A tryptophan sits in a loop at the very start of our target's chain, offering a broad aromatic face to a partner. The target is the UPF0102 protein TOL_0841, from Gammaproteobacteria, and the site combines that loop with a helix rich in basic side chains. Our binder is a helical minibinder of 93 residues.

Here is the target: MWIPRNKAKSSASKGKTGDSSHRAAGERRELDAEEWLIQRGFVPITRNYRTRGGEIDLIMRDADTLVFVEVRYRKTTEHGTGAETITYHKQQRLRRAALHYLQKHFGSREPPCRFDVMSGTGDPVIFEWISNAF

And here is the starting design: MSPEERRIFQLGIEGDKLQVNFDVLGDDALEIEDEELLRRVKEIYAGAKAVLADLKKYAGFKLARELIAYVEALIRIVEEAIREVREEMRREA

Computed backbone of the complex, before any changes:
Amino acid sequence: MWIPRNKAKSSASKGKTGDSSHRAAGERRELDAEEWLIQRGFVPITRNYRTRGGEIDLIMRDADTLVFVEVRYRKTTEHGTGAETITYHKQQRLRRAALHYLQKHFGSREPPCRFDVMSGTGDPVIFEWISNAF
Amino acid sequence: MSPEERRIFQLGIEGDKLQVNFDVLGDDALEIEDEELLRRVKEIYAGAKAVLADLKKYAGFKLARELIAYVEALIRIVEEAIREVREEMRREA
């Protein structure tokens, strides 16, 4: 399963796709967050970077720094606080995906990088940008 | 953070690096000669075993116990990968 049977490059068969309506809503929130950051001088690199170990909503550049962004949205602030805490397991998945990107694109080099969170609430959305969230 | 908690956190990061190296190696496996592929998977295995041994020194901490389970799962997958590479090498011999 990790190695194809005959070492030939293969087209892996795909499993069933998930519910696309939730994906479309999430993509719109990510695009809104990306545009918000672009207006503040960020340069977009990639959206929806997915690996076996995790995923990153946005990869962007802030000057010379590579920024891995998690986009979160809630309709209301019913739970009181403005900022949401990223659980250890979510941080781990984000870290794994970021490490994967770095290995693929930078090899042994270690560019300056950080993790940011874009927390959106309401309709129309209002974003809170949390730089260096973890 | 206590020195113990800092060490546990660092071991978690090392585990994540091993997981990522394994995933990237798998993505590239078709383009790597079997002998070199086996060597690299065995290096990951050795690294994961070392991280596990160090984590077990901190088993009184909840995070360490969670990381132990994670690294044990990684070790099992890497062991299967070693078996797969060895079997492929036998078929091609």
């Amino acid at each position: 399963m990790w190695i194809p049977r005959n070492k030939a490059k293969s087209s892996a068969s795909k499993g069933k796709t998930g519910d696309s309506s939730h994906r479309a809503a999430g993509e719109r929130r990510e695009l809104d967050a990306e545009e918000w950051l672009i207006q503040r001088g960020f340069v977009p690199i990639t959206r929806n970077y997915r690996t076996r170990g995790g995923e990153i909503d946005l990869i962007m550049r802030d000057a010379d720094t590579l920024v891995f962004v998690e986009v979160r949205y809630r309709k209301t602030t019913e739970h009181g606080t403005g900022a949401e805490t990223i659980t250890y397991h979510k941080q781990q998945r984000l870290r794994r995906a970021a490490l994967h990107y770095l290995q693929k694109h930078f090899g042994s080099r270690e560019p300056p990088c950080r993790f940011d969170v874009m927390s959106g609430t309401g309709d129309p959305v209002i974003f809170e940008w949390i730089s260096n969230a973890f | 953070m206590s020195p113990e908690e800092r060490r546990i956190f660092q071991l978690g990061i090392e585990g994540d690096k091993l997981q990522v190296n394994f995933d990237v190696l798998g993505d590239d496996a078709l383009e790597i000669e079997d002998e070199e592929l086996l060597r690299r998977v065995k290096e990951i295995y050795a690294g994961a075993k070392a991280v596990l041994a160090d984590l077990k020194k901190y088993a009184g901490f909840k995070l360490a116990r969670e990381l132990i389970a994670y690294v044990e799962a990684l070790i099992r997958i890497v062991e299967e990968a070693i078996r797969e590479v060895r079997e492929e090498m036998r078929r091609e011999a």

All structures and effects are computed rather than measured, each effect resting on a model's rating of the predicted interface.

At the outset, the binder's first helix lays F9, I13, D16, V20 and V24 along the target helix, from Y88 to K104. Side chains from all three binder helices gather around that tryptophan, the target's W2. Each variant is built on the best design so far and compared with it.

We begin with E92W, at the end of the binder's third helix, and predicted affinity is about unchanged. Neither glutamate nor tryptophan holds a lasting contact with the target, so the big ring apparently has nothing to settle against. Binder Y70 loses its packing on target R96, at no evident cost. The edit is not kept.

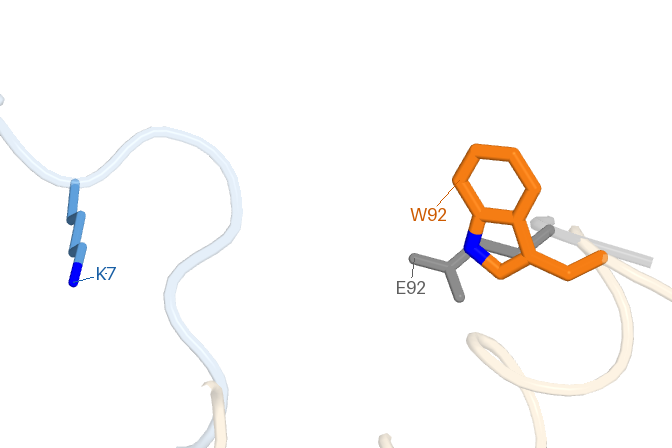
E92W is shown with target K7, with the old side chain in gray, the new one in orange and the target in blue. Only one of the repeated predictions is pictured each time, with dashes for its possible hydrogen bonds; the discussion ignores those that don't recur across predictions.

D23S, in the first helix, is expected to reduce affinity sharply. The aspartate rests against target R52, whereas with serine the binder cannot be placed with confidence. We have no new contacts to read, but a reasonable inference is that a negative charge suits the neighborhood of this arginine. D23 stays.

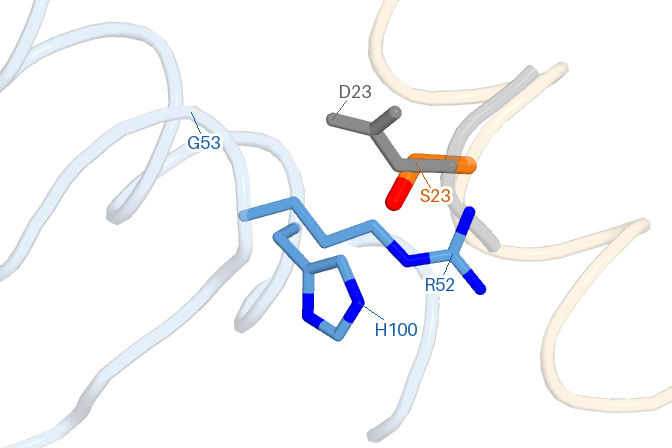
D23S appears with target R52, G53 and H100.

With L63K, in the third helix, predicted affinity falls. Leucine lies against the ring of target Y88, and the lysine variant has no reliable modelled arrangement. A charged tip is probably a poor substitute for a branched, nonpolar surface beside that ring, so leucine remains.

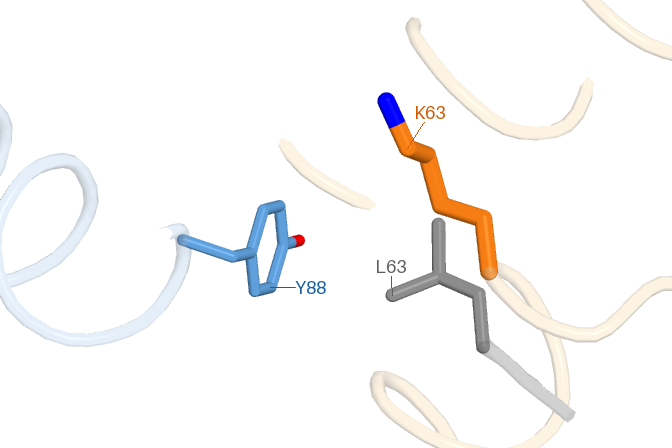
L63K is drawn beside target Y88.

For E31R, at the end of the first helix, the predicted effect is neutral. Neither side chain engages the target consistently, which may be why even a charge reversal passes unnoticed. We still have the starting design.

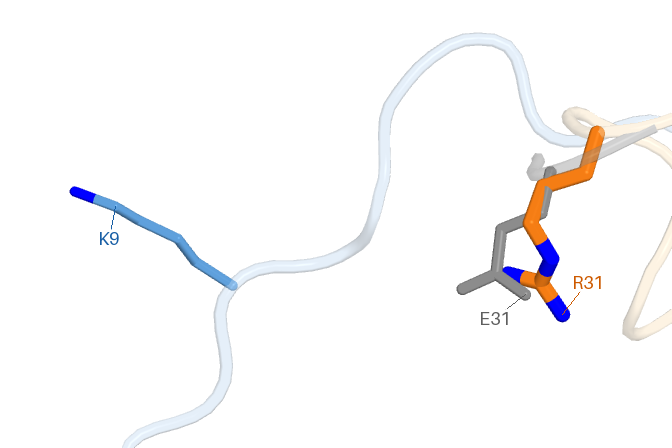
E31R is shown with target K9.

D27E, a turn earlier on that helix, is predicted to improve binding greatly. Aspartate makes a hydrogen bond to target H100. Glutamate keeps that bond, packs against the histidine and adds a salt bridge to target K104. The charge is the same, so the likely explanation is reach: an extra methylene lets the carboxylate serve both partners. This becomes the best design so far.

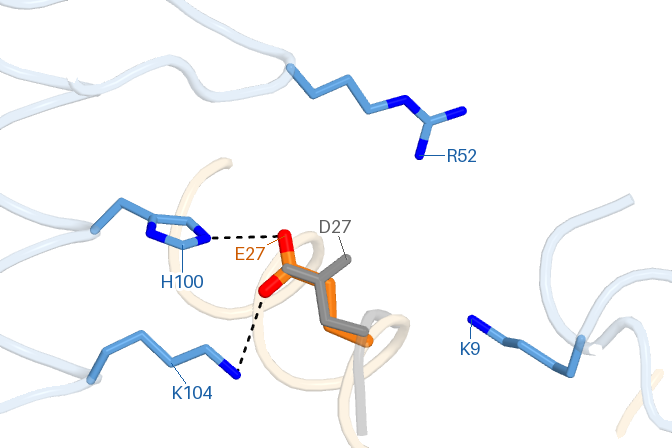
D27E appears among target K9, R52, H100 and K104.

Now take F22L, also in the first helix, which leaves predicted affinity about level. Leucine packs against target W2, as phenylalanine does. Nearby, binder E84 trades hydrogen bonds to the target backbone for one to W2 itself, binder V85 shifts from target I3 to W2, and binder D23 bonds to the backbone of target M1. The loop seems able to accommodate either hydrophobic residue. F22 is retained.

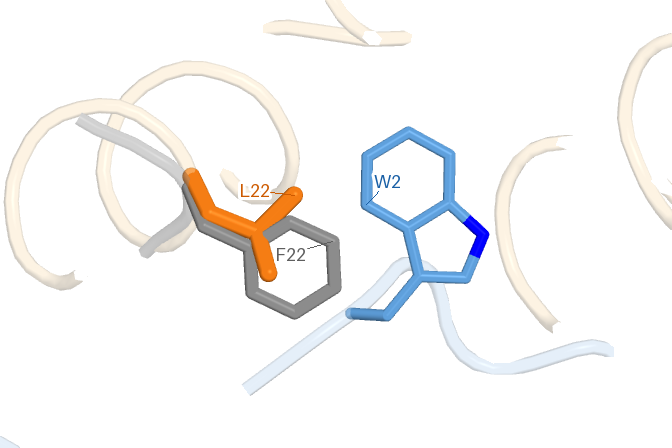
F22L is drawn with target W2.

L30W, near the end of the first helix, is expected to make little difference to affinity. Leucine here touches target K9, while tryptophan touches K7 instead. Exchanging one loop lysine for another apparently offers no advantage, and the edit is set aside.

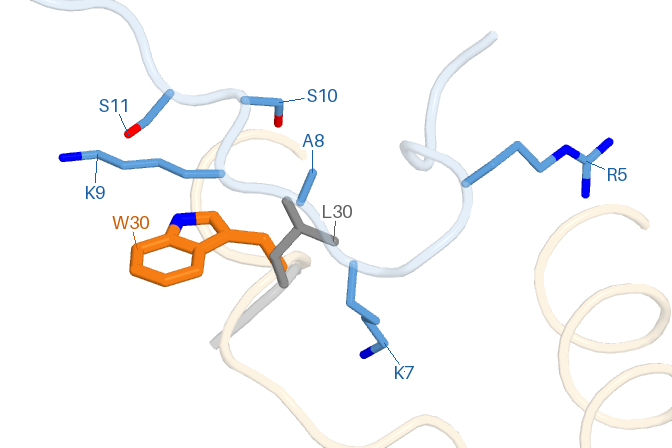
L30W is shown along the target loop, including R5, K7, K9 and S11.

At the other end of that helix comes F9Y, and predicted affinity rises. Phenylalanine packs against target Y88. Tyrosine preserves the packing and adds hydrogen bonds to target Q91 and R95. The hydroxyl probably earns the gain by reaching polar neighbors while the ring goes on doing its job. Y9 is carried forward with E27.

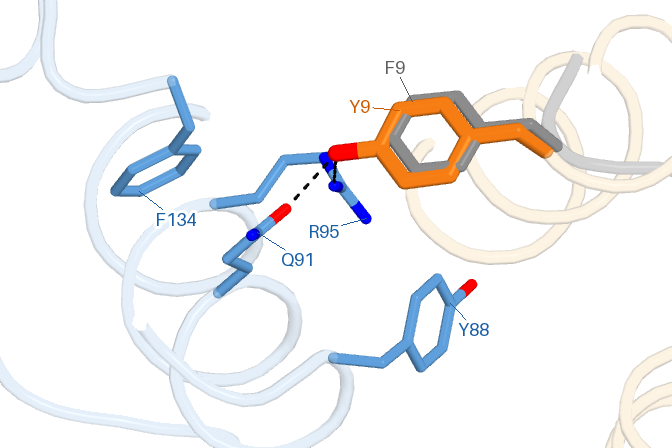
F9Y appears with target Y88, Q91, R95 and F134.

For G12W, one turn along, the predicted effect is strongly negative. Glycine only grazes target Y88. Tryptophan packs against target Y88 and Q92, and binder Y70 gains packing on target R96, but binder Y9 loses both its ring contact and its hydrogen bonds. The bulky newcomer seems to crowd out the tyrosine, a reminder to judge new contacts against what they displace. Glycine stays.

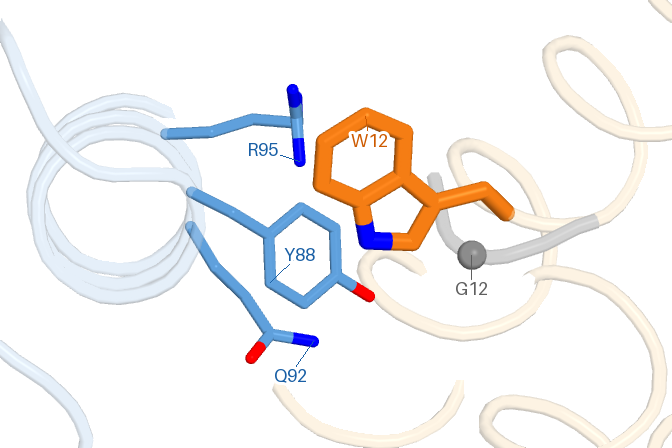
G12W is drawn with target Y88, Q92 and R95.

E88Q, late in the third helix, has essentially no predicted effect. Glutamate brushes target R5, glutamine brushes P4 and R5, and binder Q19 picks up packing on target R96. With such marginal contact at the edited position, the charge seems to matter little. The edit is not adopted.

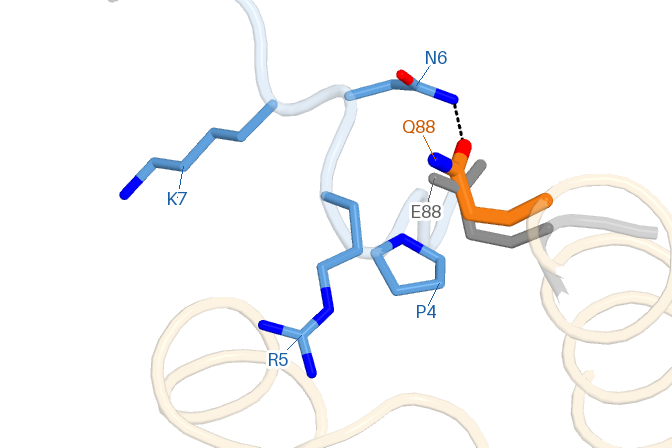
Binder E88Q is shown with target P4, R5, N6 and K7.

We return to the first helix with L30G, and predicted affinity holds steady. In the best design so far, this leucine has no persistent target contact, and neither does glycine. Since both tryptophan and glycine are tolerated, the position probably contributes little. We keep leucine.

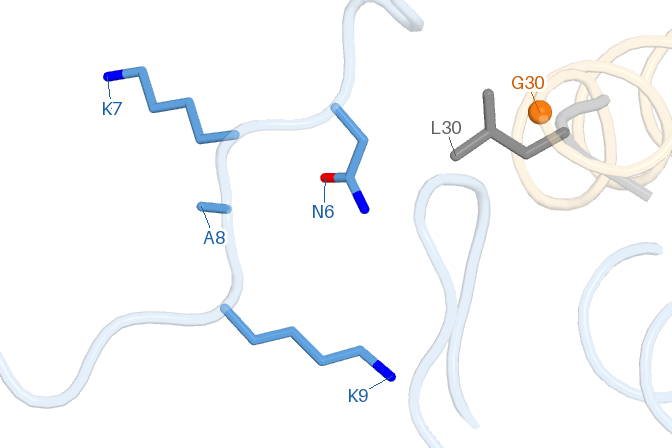
L30G appears with target N6, K7, A8 and K9.

With E88Y, in the third helix, binding is predicted to stay much the same. A glancing contact with target R5 gives way to an equally faint one with I3, while binder L30 settles against target P4. The new ring appears to find no substantial surface to cover, and it is not carried forward.

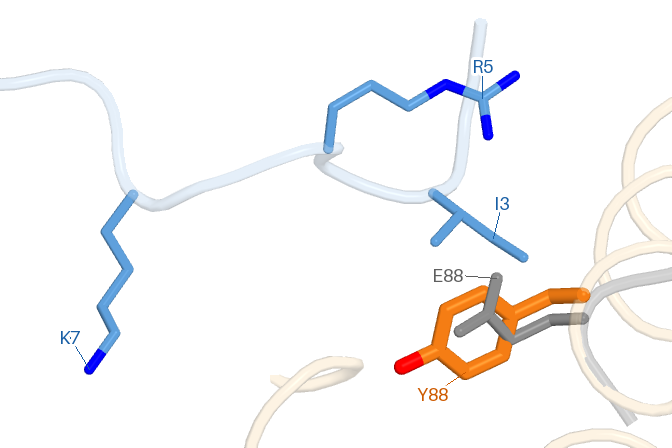
Binder E88Y is drawn with target I3, R5 and K7.

D16E, in the middle of the first helix, is predicted to impair binding severely. Aspartate hydrogen bonds to target Q92, forms salt bridges with R95 and R96, and packs against all of them. Glutamate keeps only the salt bridges, and binder Y9 loses its packing and hydrogen bonds as well. New contacts, from binder K17 to target E110 and binder N21 to target Q103, do not compensate. The same extra methylene that is favored at position 27 seems here to disturb a close fit. D16 remains.

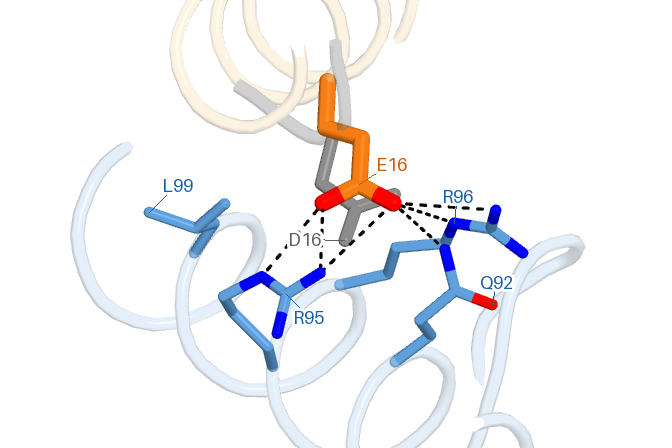
D16E is shown with target Q92, R95, R96 and L99.

Next is R91E, near the binder's C terminus, and predicted affinity hardly moves. In the starting design this arginine lies near target R5, so you might expect relief from repulsion. In the best design so far, however, it has no stable contact, and glutamate makes none either. Arginine is left in place.

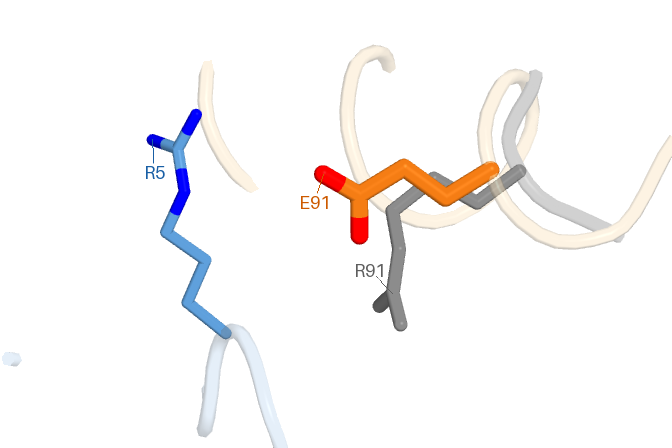
R91E appears with target R5.

With I13Q, in the first helix, predicted affinity falls steeply. Both side chains pack against target R95, and binder E66 even gains a hydrogen bond to target H89, so the contacts do not explain the result. Possibly the aliphatic stem of the arginine prefers a nonpolar neighbor. Isoleucine stays.

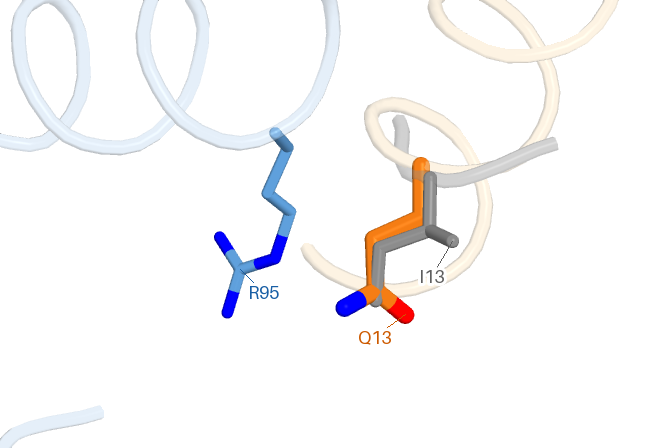
I13Q is drawn beside target R95.

K17I, a turn further along, is expected to leave affinity about where it is. Lysine and isoleucine both lie against target L99. The carbon chain of lysine may already supply all the nonpolar contact that is useful here, and the edit is not kept.

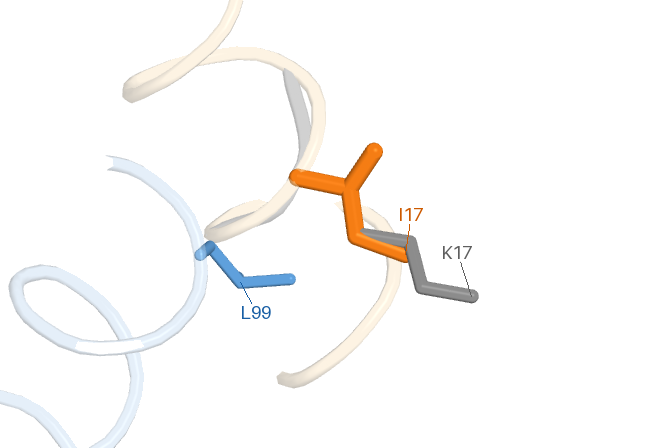
K17I is shown with target L99.

Now consider Y70E+I77E+E88R, all in the third helix, a combination expected to enhance affinity. At position 70, tyrosine's hydrogen bond to target R96 becomes a salt bridge from glutamate, which also hydrogen bonds to target Q92. At 77, an isoleucine with no regular partner gives way to a glutamate paired with target R52. At 88, a light touch on target R5 is replaced by arginine packing on I3.

Elsewhere, binder Q19 packs against target R96, and binder E27 gains packing and a hydrogen bond with target S11. Acids facing arginines make chemical sense, but the edits arrive together and we cannot credit any one of them. All three join the best design so far.

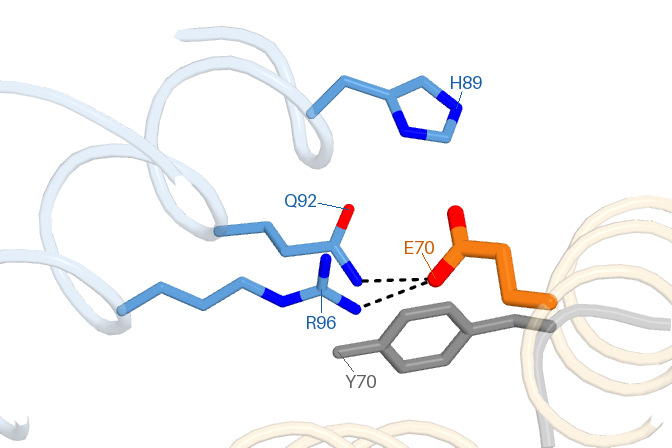
Y70E appears with target H89, Q92 and R96.

For K17Y, back in the first helix, the predicted effect is negligible. Tyrosine rests on target L99 just as lysine does, while binder D16 loses its packing on target Q92. Lysine, isoleucine and tyrosine all fare alike, which suggests a permissive position. K17 remains.

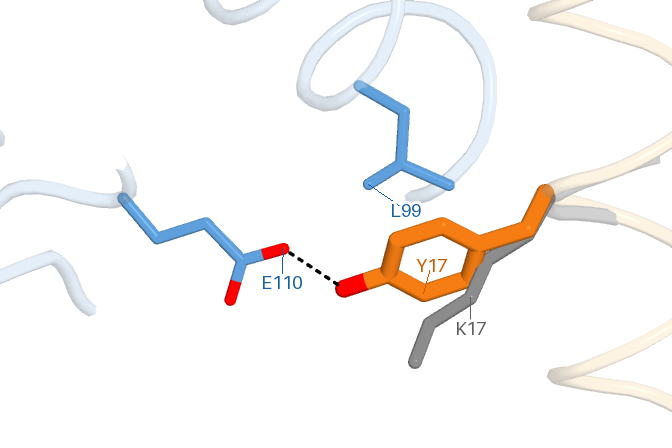
K17Y is drawn with target L99 and E110.

E70S, in the third helix, leaves predicted affinity roughly unchanged. Glutamate's hydrogen bond to target Q92 and salt bridge to R96 disappear, and serine scarcely reaches R96. Those attractive contacts therefore seem dispensable. The earlier gain could come from E77, R88, removal of the tyrosine or some combination, and this variant cannot separate them. E70 is retained.

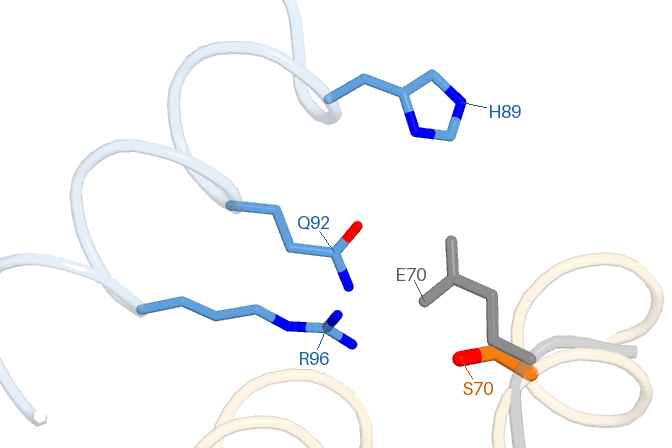
E70S is shown with target H89, Q92 and R96.

The best design overall carries F9Y+D27E+Y70E+I77E+E88R. Its predicted affinity is far above that of the start, and its interface is modelled with confidence.

Here is its sequence: MSPEERRIYQLGIEGDKLQVNFDVLGEDALEIEDEELLRRVKEIYAGAKAVLADLKKYAGFKLARELIAEVEALIREVEEAIREVRERMRREA

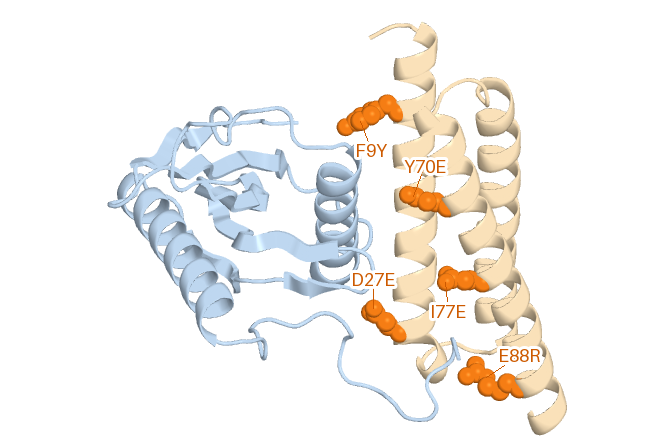
The whole final complex is shown with the target in pale blue, the binder in pale orange and the side chains that differ from the start as orange spheres.

So what does this target want from a binder? The predictions favor a first helix that meets its basic surface with acids of the proper length. That means a short aspartate at 16, against target Q92, R95 and R96, an aspartate at 23 beside target R52, and a longer glutamate at 27 to reach target H100 and K104. They also favor isoleucine at 13 against target R95, leucine at 63 against target Y88, and a tyrosine at 9 that can both pack and hydrogen bond, with glycine at 12 apparently leaving it room.

Around target W2, the models keep a hydrophobic cradle, in which phenylalanine or leucine serves at binder position 22. On the third helix, E70, E77 and R88 are favored as a set, although serine does about as well at 70. Binder positions 17, 30, 31, 91 and 92 look indifferent to the replacements tried. What the predictions advise against is bulk at 12, extra length at 16, loss of the acid at 23, and a polar or charged side chain in place of the nonpolar ones at 13 and 63.